Minibinder variants against a TetR-type protein

A tyrosine sits on a target helix between two arginines, and both helices of the starting minibinder lean against it. The target is an HTH tetR-type domain-containing protein from Enterobacterales.

Target sequence: MVERDPQQGTSLTSTRARTRRLLIDTAMALFDGGAFPSVTEVAHAAQLSRATAYRYFPTQSALVSAIVTETLSPMRQWQPTEKESGARMEELIAFAFPKMLQHEGTLRAALHLSLTQWAQAQAPDALPVKEKLVRGNRKQLLQKVVEPLEKELPPALLNKVIYSLSLIYGSEIFLVMKDIWGCNDSELTEVAQWMAKAVINQARLEAGSTS

Starting binder sequence: SIEEELKKRLPELMEKFNKELDQVVEDYKKSGGAISEEEYNEALDEVGAKYKPEFSQLYFYLYLN

Backbone model:
């Protein structure tokens, strides 16, 4: 009868937590450094066996999911302190963008996997998908931002604001601003703040801006 | 809800995966050197490949936001 970690002198729970943490930390460092490691490559870098690494993270997607969850955890706990939506969006960008930029490689790996999964779903022999998978993490944050506008804007215009802010808030803007235009982190953040203000100002102008 | 159902599926999938992975580990240990390290690593990777599509779908939905 062999337990999964039979050689450990500590409890199985504390040993599992330490091993999982080591794998996550090793993976984050490699992805944030620009590598795109497999599970077995992370295992090697962490000086763990393939069997051990597979036990915690069966796939690269599992590893990336765990390190993305770690990266996004502060944003999931974020609550606005400002009362007005424009100020809330400025506050959110100032809070989140430095943390996202710190882990840019991790977030780019998630985008890479998302694009790969989309491409796989287009293959002629792809299994049918019977239900929509909805990515909602930024949706919850942006709903907090626009909550004060719900009384000011008709629903169609509010949706335009939400969709426009969603184009600004996310790792996708890094690809556009950095890879196409060569902008640095400060320029990227400044443009994001400017665009967010412009979106909200335009929506208020269209609604008559009567407050 | 769909999210709640998918969260229930992940532990069940992990259990199935770990059982197959454990079998490969046990066969290697019991082989007394008859299974090379290369053959062992290939067998581990084959279990990974078998389960990859379903894990990728679940992790994409639950964690890649």
């Amino acid at each position: 009868m062999v337990e999964r970690d039979p050689q450990q002198g500590t409890s199985l729970t504390s040993t599992r937590a330490r091993t999982r943490r080591l794998l996550i930390d090793t993976a984050m460092a490699l992805f944030d450094g620009g590598a795109f490691p497999s599970v077995t490559e992370v295992a090697h870098a962490a000086q763990l066996s393939r069997a051990t690494a597979y036990r915690y993270f069966p796939t690269q997607s599992a590893l990336v999911s765990a390190i993305v969850t770690e990266t996004l955890s502060p944003m999931r706990q974020w609550q606005p302190t400002e009362k007005e939506s424009g100020a809330r969006m400025e506050e959110l960008i100032a809070f989140a963008f430095p943390k996202m930029l710190q882990h840019e490689g991790t977030l780019r790996a998630a985008l890479h996997l998302s694009l790969t999964q989309w491409a796989q779903a287009q293959a002629p022999d792809a299994l049918p998908v019977k239900e929509k998978l909805v990515r909602g993490n930024r949706k919850q944050l942006l709903q907090k931002v626009v909550e004060p506008l719900e009384k000011e804007l008709p629903p169609a215009l509010l949706n335009k604001v939400i969709y426009s802010l969603s184009l600004i808030y996310g790792s996708e803007i890094f690809l556009v601003m950095k890879d196409i235009w060569g902008c640095n982190d400060s320029e990227l953040t400044e443009v994001a703040q400017w665009m967010a203000k412009a979106v909200i100002n335009q929506a208020r102008l269209e609604a008559g801006s009567t407050s | 809800s769909i999210e709640e159902e998918l969260k229930k599926r992940l532990p069940e999938l992990m259990e199935k995966f770990n059982k197959e992975l454990d079998q490969v580990v046990e066969d290697y240990k019991k082989s007394g050197g008859a299974i090379s390290e290369e053959e062992y690593n290939e067998a581990l990777d084959e279990v990974g490949a078998k389960y990859k599509p379903e894990f990728s779908q679940l992790y994409f939905y639950l964690y890649l936001n």

All structures and outcomes here come from prediction, not from measurements of binding. Each design mutates the reference, the best binder so far, beginning with the starting sequence.

Q: Binder L44, in helix 2, rests against target A51 and that tyrosine, Y54. What does L44->A do?

A: The prediction is about level. Alanine touches target R50, A51 and Y54 in a shifted pose, and binder L21 and Y40 reach target A51, perhaps making up for the lost bulk.

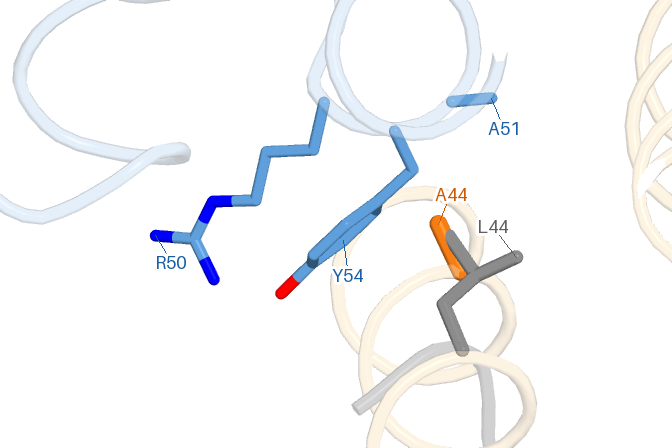
L44->A beside target R50, A51 and Y54, with the old side chain gray, the new one orange and target residues blue. Dashes in these pictures mark polar contacts in a single prediction; a bond that most other predictions lack is treated as absent in the text.

Q: The binder's terminal N65 grazes target L72, R135 and N137. How does N65->V fare?

A: The calculation has no real preference. Valine meets target L72 and its backbone hydrogen-bonds to target R138, but these contacts bring no evident advantage.

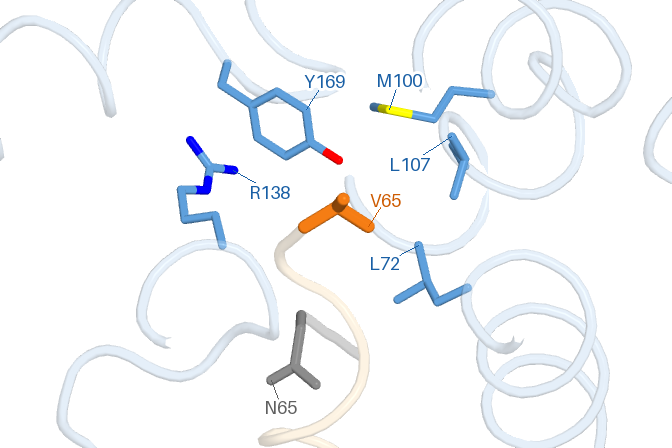
N65->V near target L72 and R138, with the old binder laid onto the new pose.

Q: Binder G48, in helix 2, has no lasting target contact. What follows from G48->A?

A: This design comes out ahead in the prediction and becomes the reference. The added methyl group meets target Y54. It probably fills a gap beside the ring, and replacing flexible glycine may also steady the helix.

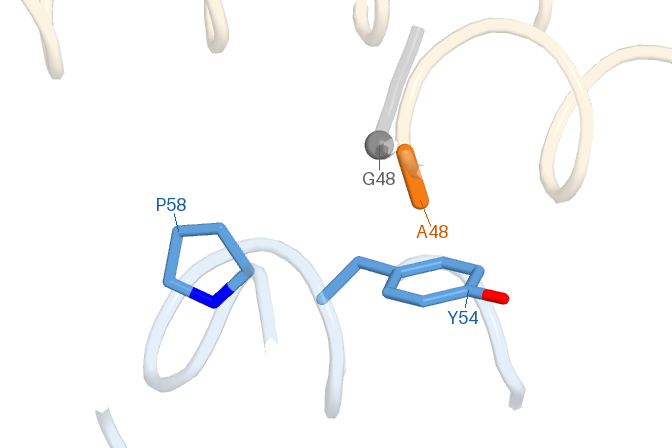
G48->A with target Y54 and P58.

Q: Binder E42, in helix 2, makes no consistent contact with the target. Does E42->K matter?

A: Hardly, by the model. Lysine finds no partner either, which likely explains why the charge reversal is tolerated.

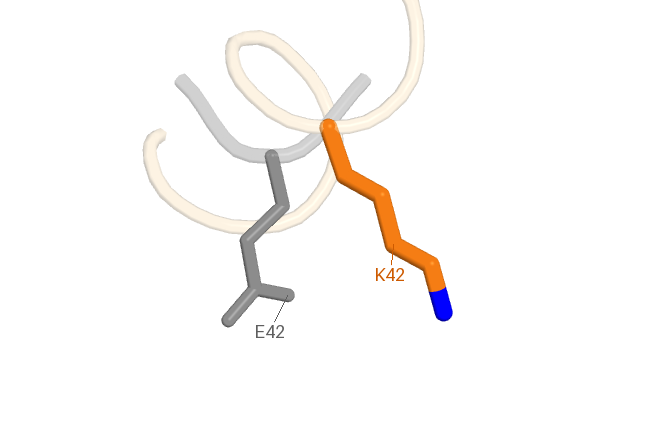
E42->K, with no target residue near enough to draw.

Q: Binder L64, ending helix 2, brushes target S114 and R135. What about L64->F?

A: It roughly ties with the reference. The pose shifts and binder L6 reaches target L133, but the ring only skims target A110 and R135, apparently finding no snug pocket.

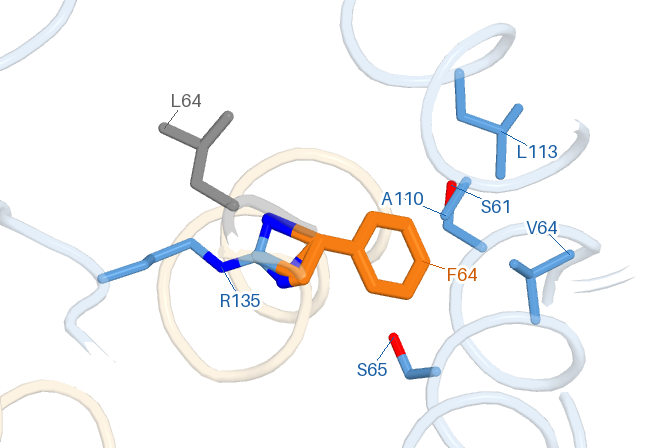
L64->F near target A110, L113 and R135, with the old binder laid onto the new pose.

Q: In helix 2, binder N41 lies against target R50, and binder L44 against target A51 and Y54. What happens with N41->W and L44->I together?

A: The pair is disfavored by the calculation. Tryptophan still meets target R50 and isoleucine touches target R50, A51 and Y54, while binder L21 loses target R55. The bulky ring or the beta-branched side chain may fit poorly, but neither is tested alone.

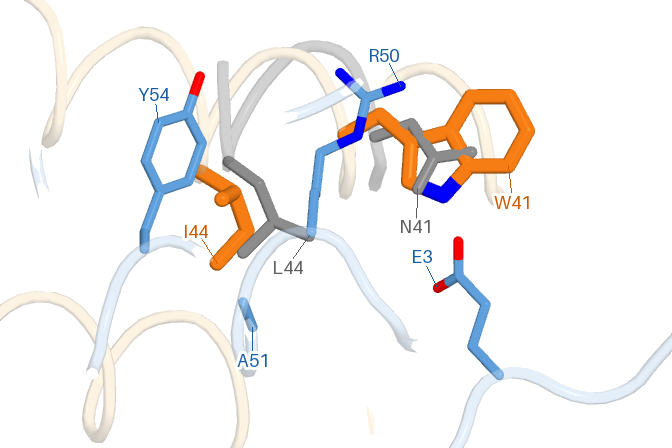
N41->W and L44->I with target R50, A51 and Y54.

Q: Binder Y63, late in helix 2, covers target S61, V64 and S65. How does Y63->Q compare?

A: The two designs come out about even. Glutamine has only glancing contact with target L72 and G136, suggesting that the tyrosine's packing is dispensable.

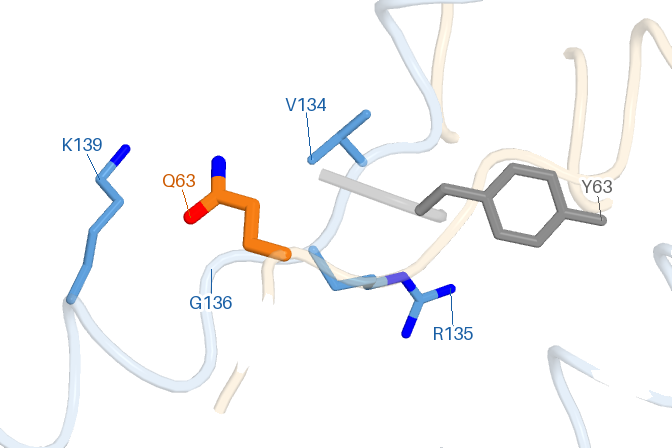
Y63->Q near target R135 and G136, with the old binder laid onto the new pose.

Q: Binder F55, in helix 2, sits against target P58 and T59, and binder Y63 against target S61, V64 and S65. What do F55->R and Y63->F do together?

A: The design is far less likely to bind, by the model. The pose shifts, with the arginine hydrogen-bonding to the backbone of target Q120 and the new phenylalanine meeting target L133, V134 and R135. Binder K52, Y59 and F60 lose target T59, S61 and Q117, respectively. A charge may suit the nonpolar ring of target P58 poorly, though the two mutations' effects cannot be separated.

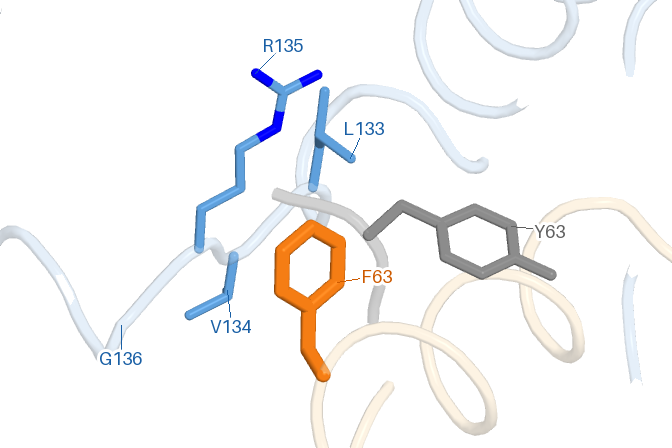
Y63->F near target L133, V134 and R135, with the old binder laid onto the new pose.

Q: Binder D22, in helix 1, forms a salt bridge with target R55. Where does D22->G land?

A: About level with the reference. The bridge disappears, as does binder L21's contact with target R55, while the backbone of binder L62 hydrogen-bonds to target R135. The bridge may be worth little because water competes for both charges.

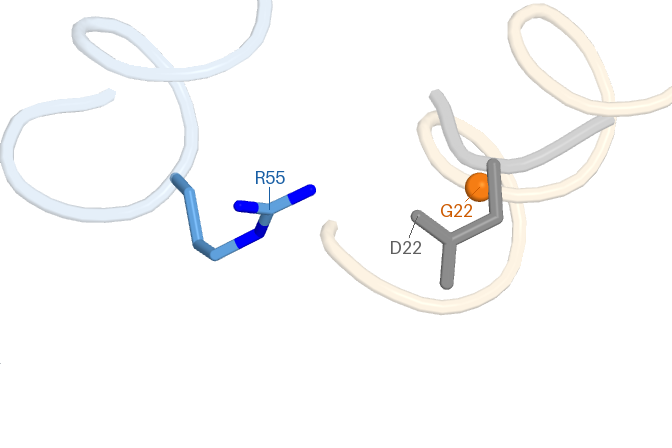
D22->G with target R55.

Q: Binder A48 touches target Y54. What is the effect of A48->V?

A: The calculation rates them alike, so alanine stays. Valine also meets target Y54, in a shifted pose, suggesting that a methyl group already supplies the benefit.

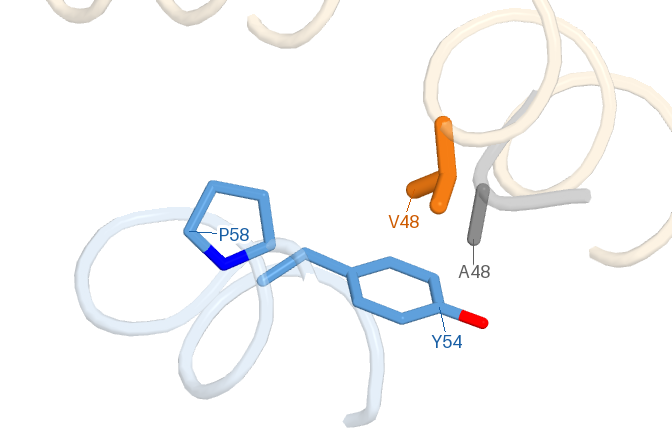
A48->V with target Y54 and P58.

Q: Binder P11, in helix 1, has no regular target partner, while binder F55 contacts target P58 and T59. How do P11->A and F55->L fare together?

A: They are favored by the calculation, and both enter the reference. Alanine stays off the target, leucine keeps target P58 but not T59, and binder L6 gains target V129. Removing proline may regularize helix 1, and leucine may fit the nonpolar patch well, but either could account for the gain.

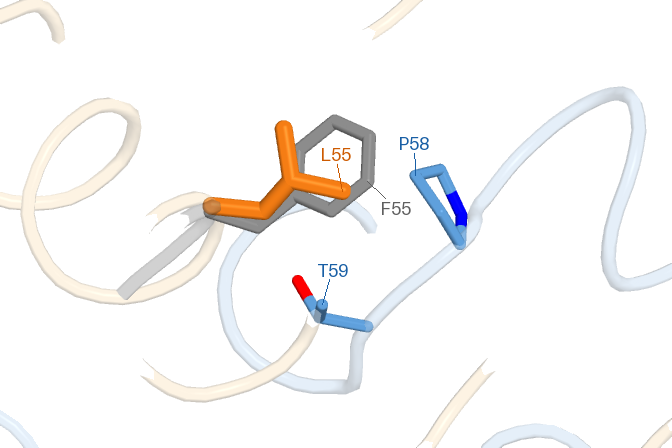
F55->L with target P58 and T59.

Q: Binder N65 now just skims target R135. What does N65->W bring?

A: Little change in the prediction. Tryptophan lies against target K130, L133 and R135 and hydrogen-bonds to that leucine's backbone. This target loop may be too mobile to reward extra contacts.

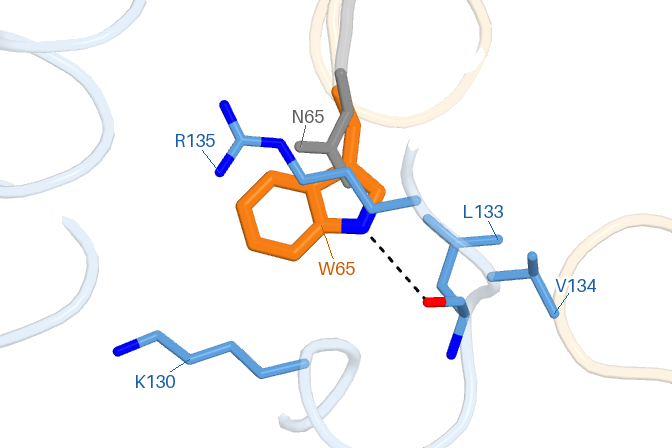
N65->W with target K130, L133 and R135.

Q: Binder Y61, in helix 2, lightly touches target A121, L133 and R135. What comes of Y61->D?

A: The design is more likely to bind, by the model, and becomes the reference. Aspartate itself only grazes target L133. Binder I2 gains target E131 and L133, binder Q57 trades target L127 for a hydrogen bond to target Q117, and binder L6 loses target V129. Shedding a loosely used ring may let the target loop settle differently.

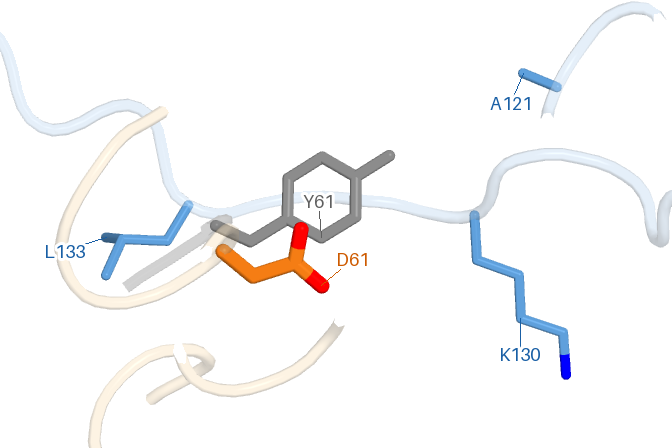
Y61->D with target A121, K130 and L133.

Q: In this reference, binder N65 touches target K132 and hydrogen-bonds to the backbone of target L133. What about N65->G?

A: It is neither favored nor disfavored. Glycine makes a backbone hydrogen bond to target R135 instead. As with valine and tryptophan, side-chain identity seems to matter little here.

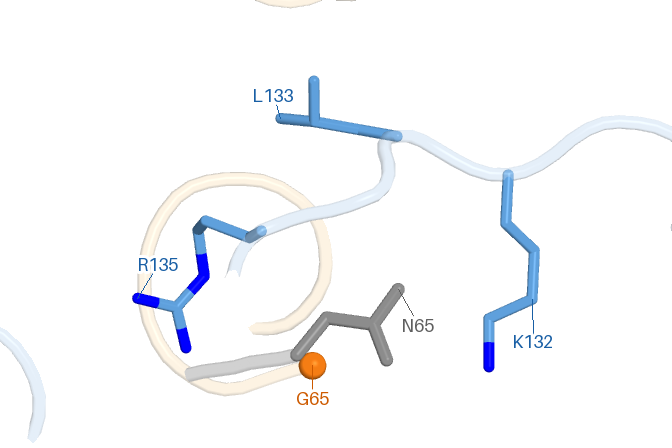
N65->G with target K132, L133 and R135.

Q: Binder S56, in helix 2, has faint contact with target T59 and S61. How does S56->N compare?

A: It comes out behind in the prediction. Asparagine presses against and hydrogen-bonds to both residues, and binder L55 gains target T59, so the contacts do not explain the loss. Burying a larger polar group may cost more than those bonds repay.

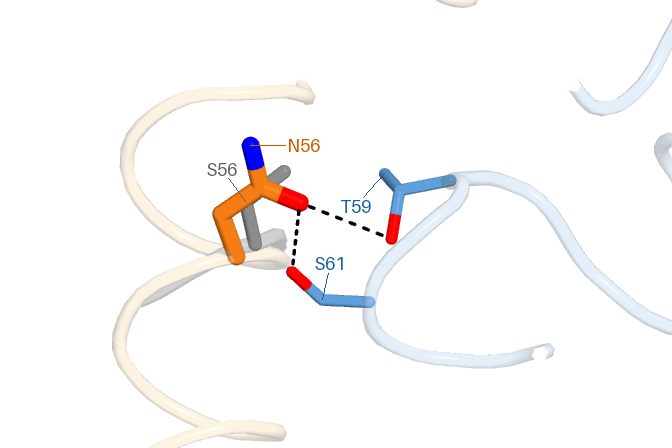
S56->N with target T59 and S61.

Q: Binder D22 still pairs with target R55. What does D22->H do?

A: The prediction scarcely moves. Histidine holds no lasting target contact, again suggesting that the salt bridge is optional.

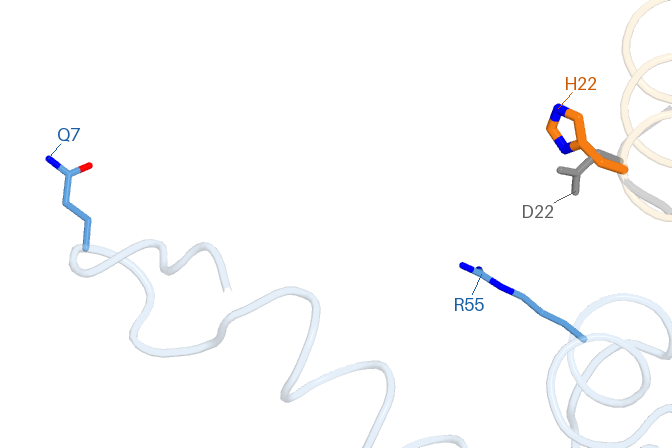
D22->H with target Q7 and R55.

Q: What happens when D22->N alters that same bridge to target R55?

A: The result is another near tie. Neutral asparagine hydrogen-bonds to target R55, so the negative charge appears unnecessary.

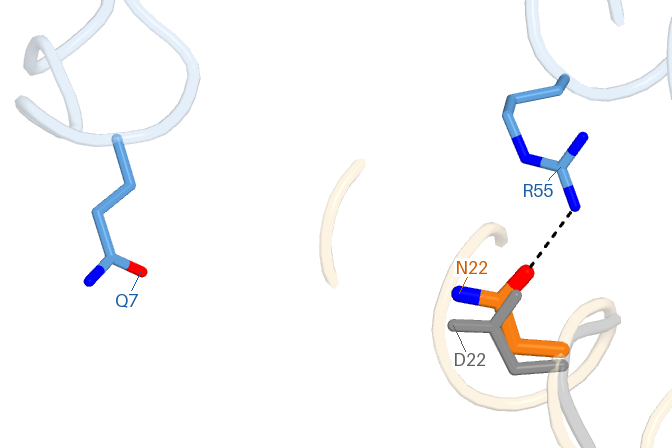
D22->N with target Q7 and R55.

The best design overall carries P11->A, G48->A, F55->L and Y61->D. It comes out far ahead of the start in the prediction, with a confidently modelled interface.

Final binder sequence: SIEEELKKRLAELMEKFNKELDQVVEDYKKSGGAISEEEYNEALDEVAAKYKPELSQLYFDLYLN

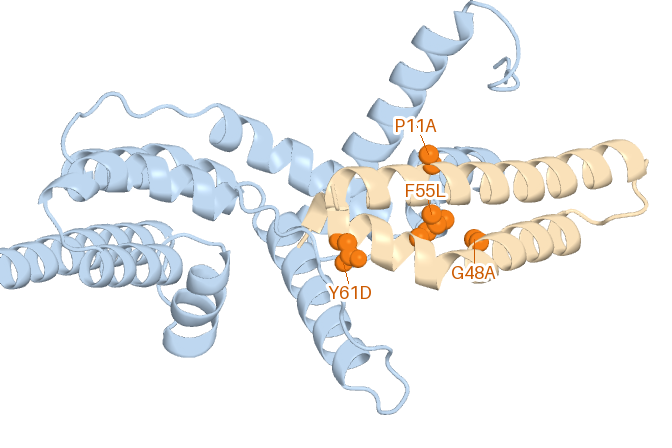
The final complex, with the target pale blue, the binder pale orange and side chains that differ from the start as orange spheres.

The predictions favor a nonpolar face over target Y54 and P58, built from binder M14, F17, L21, L44, A48 and L55. Alanine or valine is preferred to glycine at binder position 48, alanine suffices at 44, and leucine at 55 is favored together with alanine at 11. Binder D45 pairs with target R50 and hydrogen-bonds to target Y54, while the rings of binder Y59 and F60 lie near target S61 and Q117, respectively, though none of these three is varied.

At the edge, the calculation prefers aspartate to tyrosine at binder position 61 and is largely indifferent to the single mutations tried at 22, 42, 63, 64 and 65. It argues against S56->N, against N41->W with L44->I, and most strongly against F55->R with Y63->F.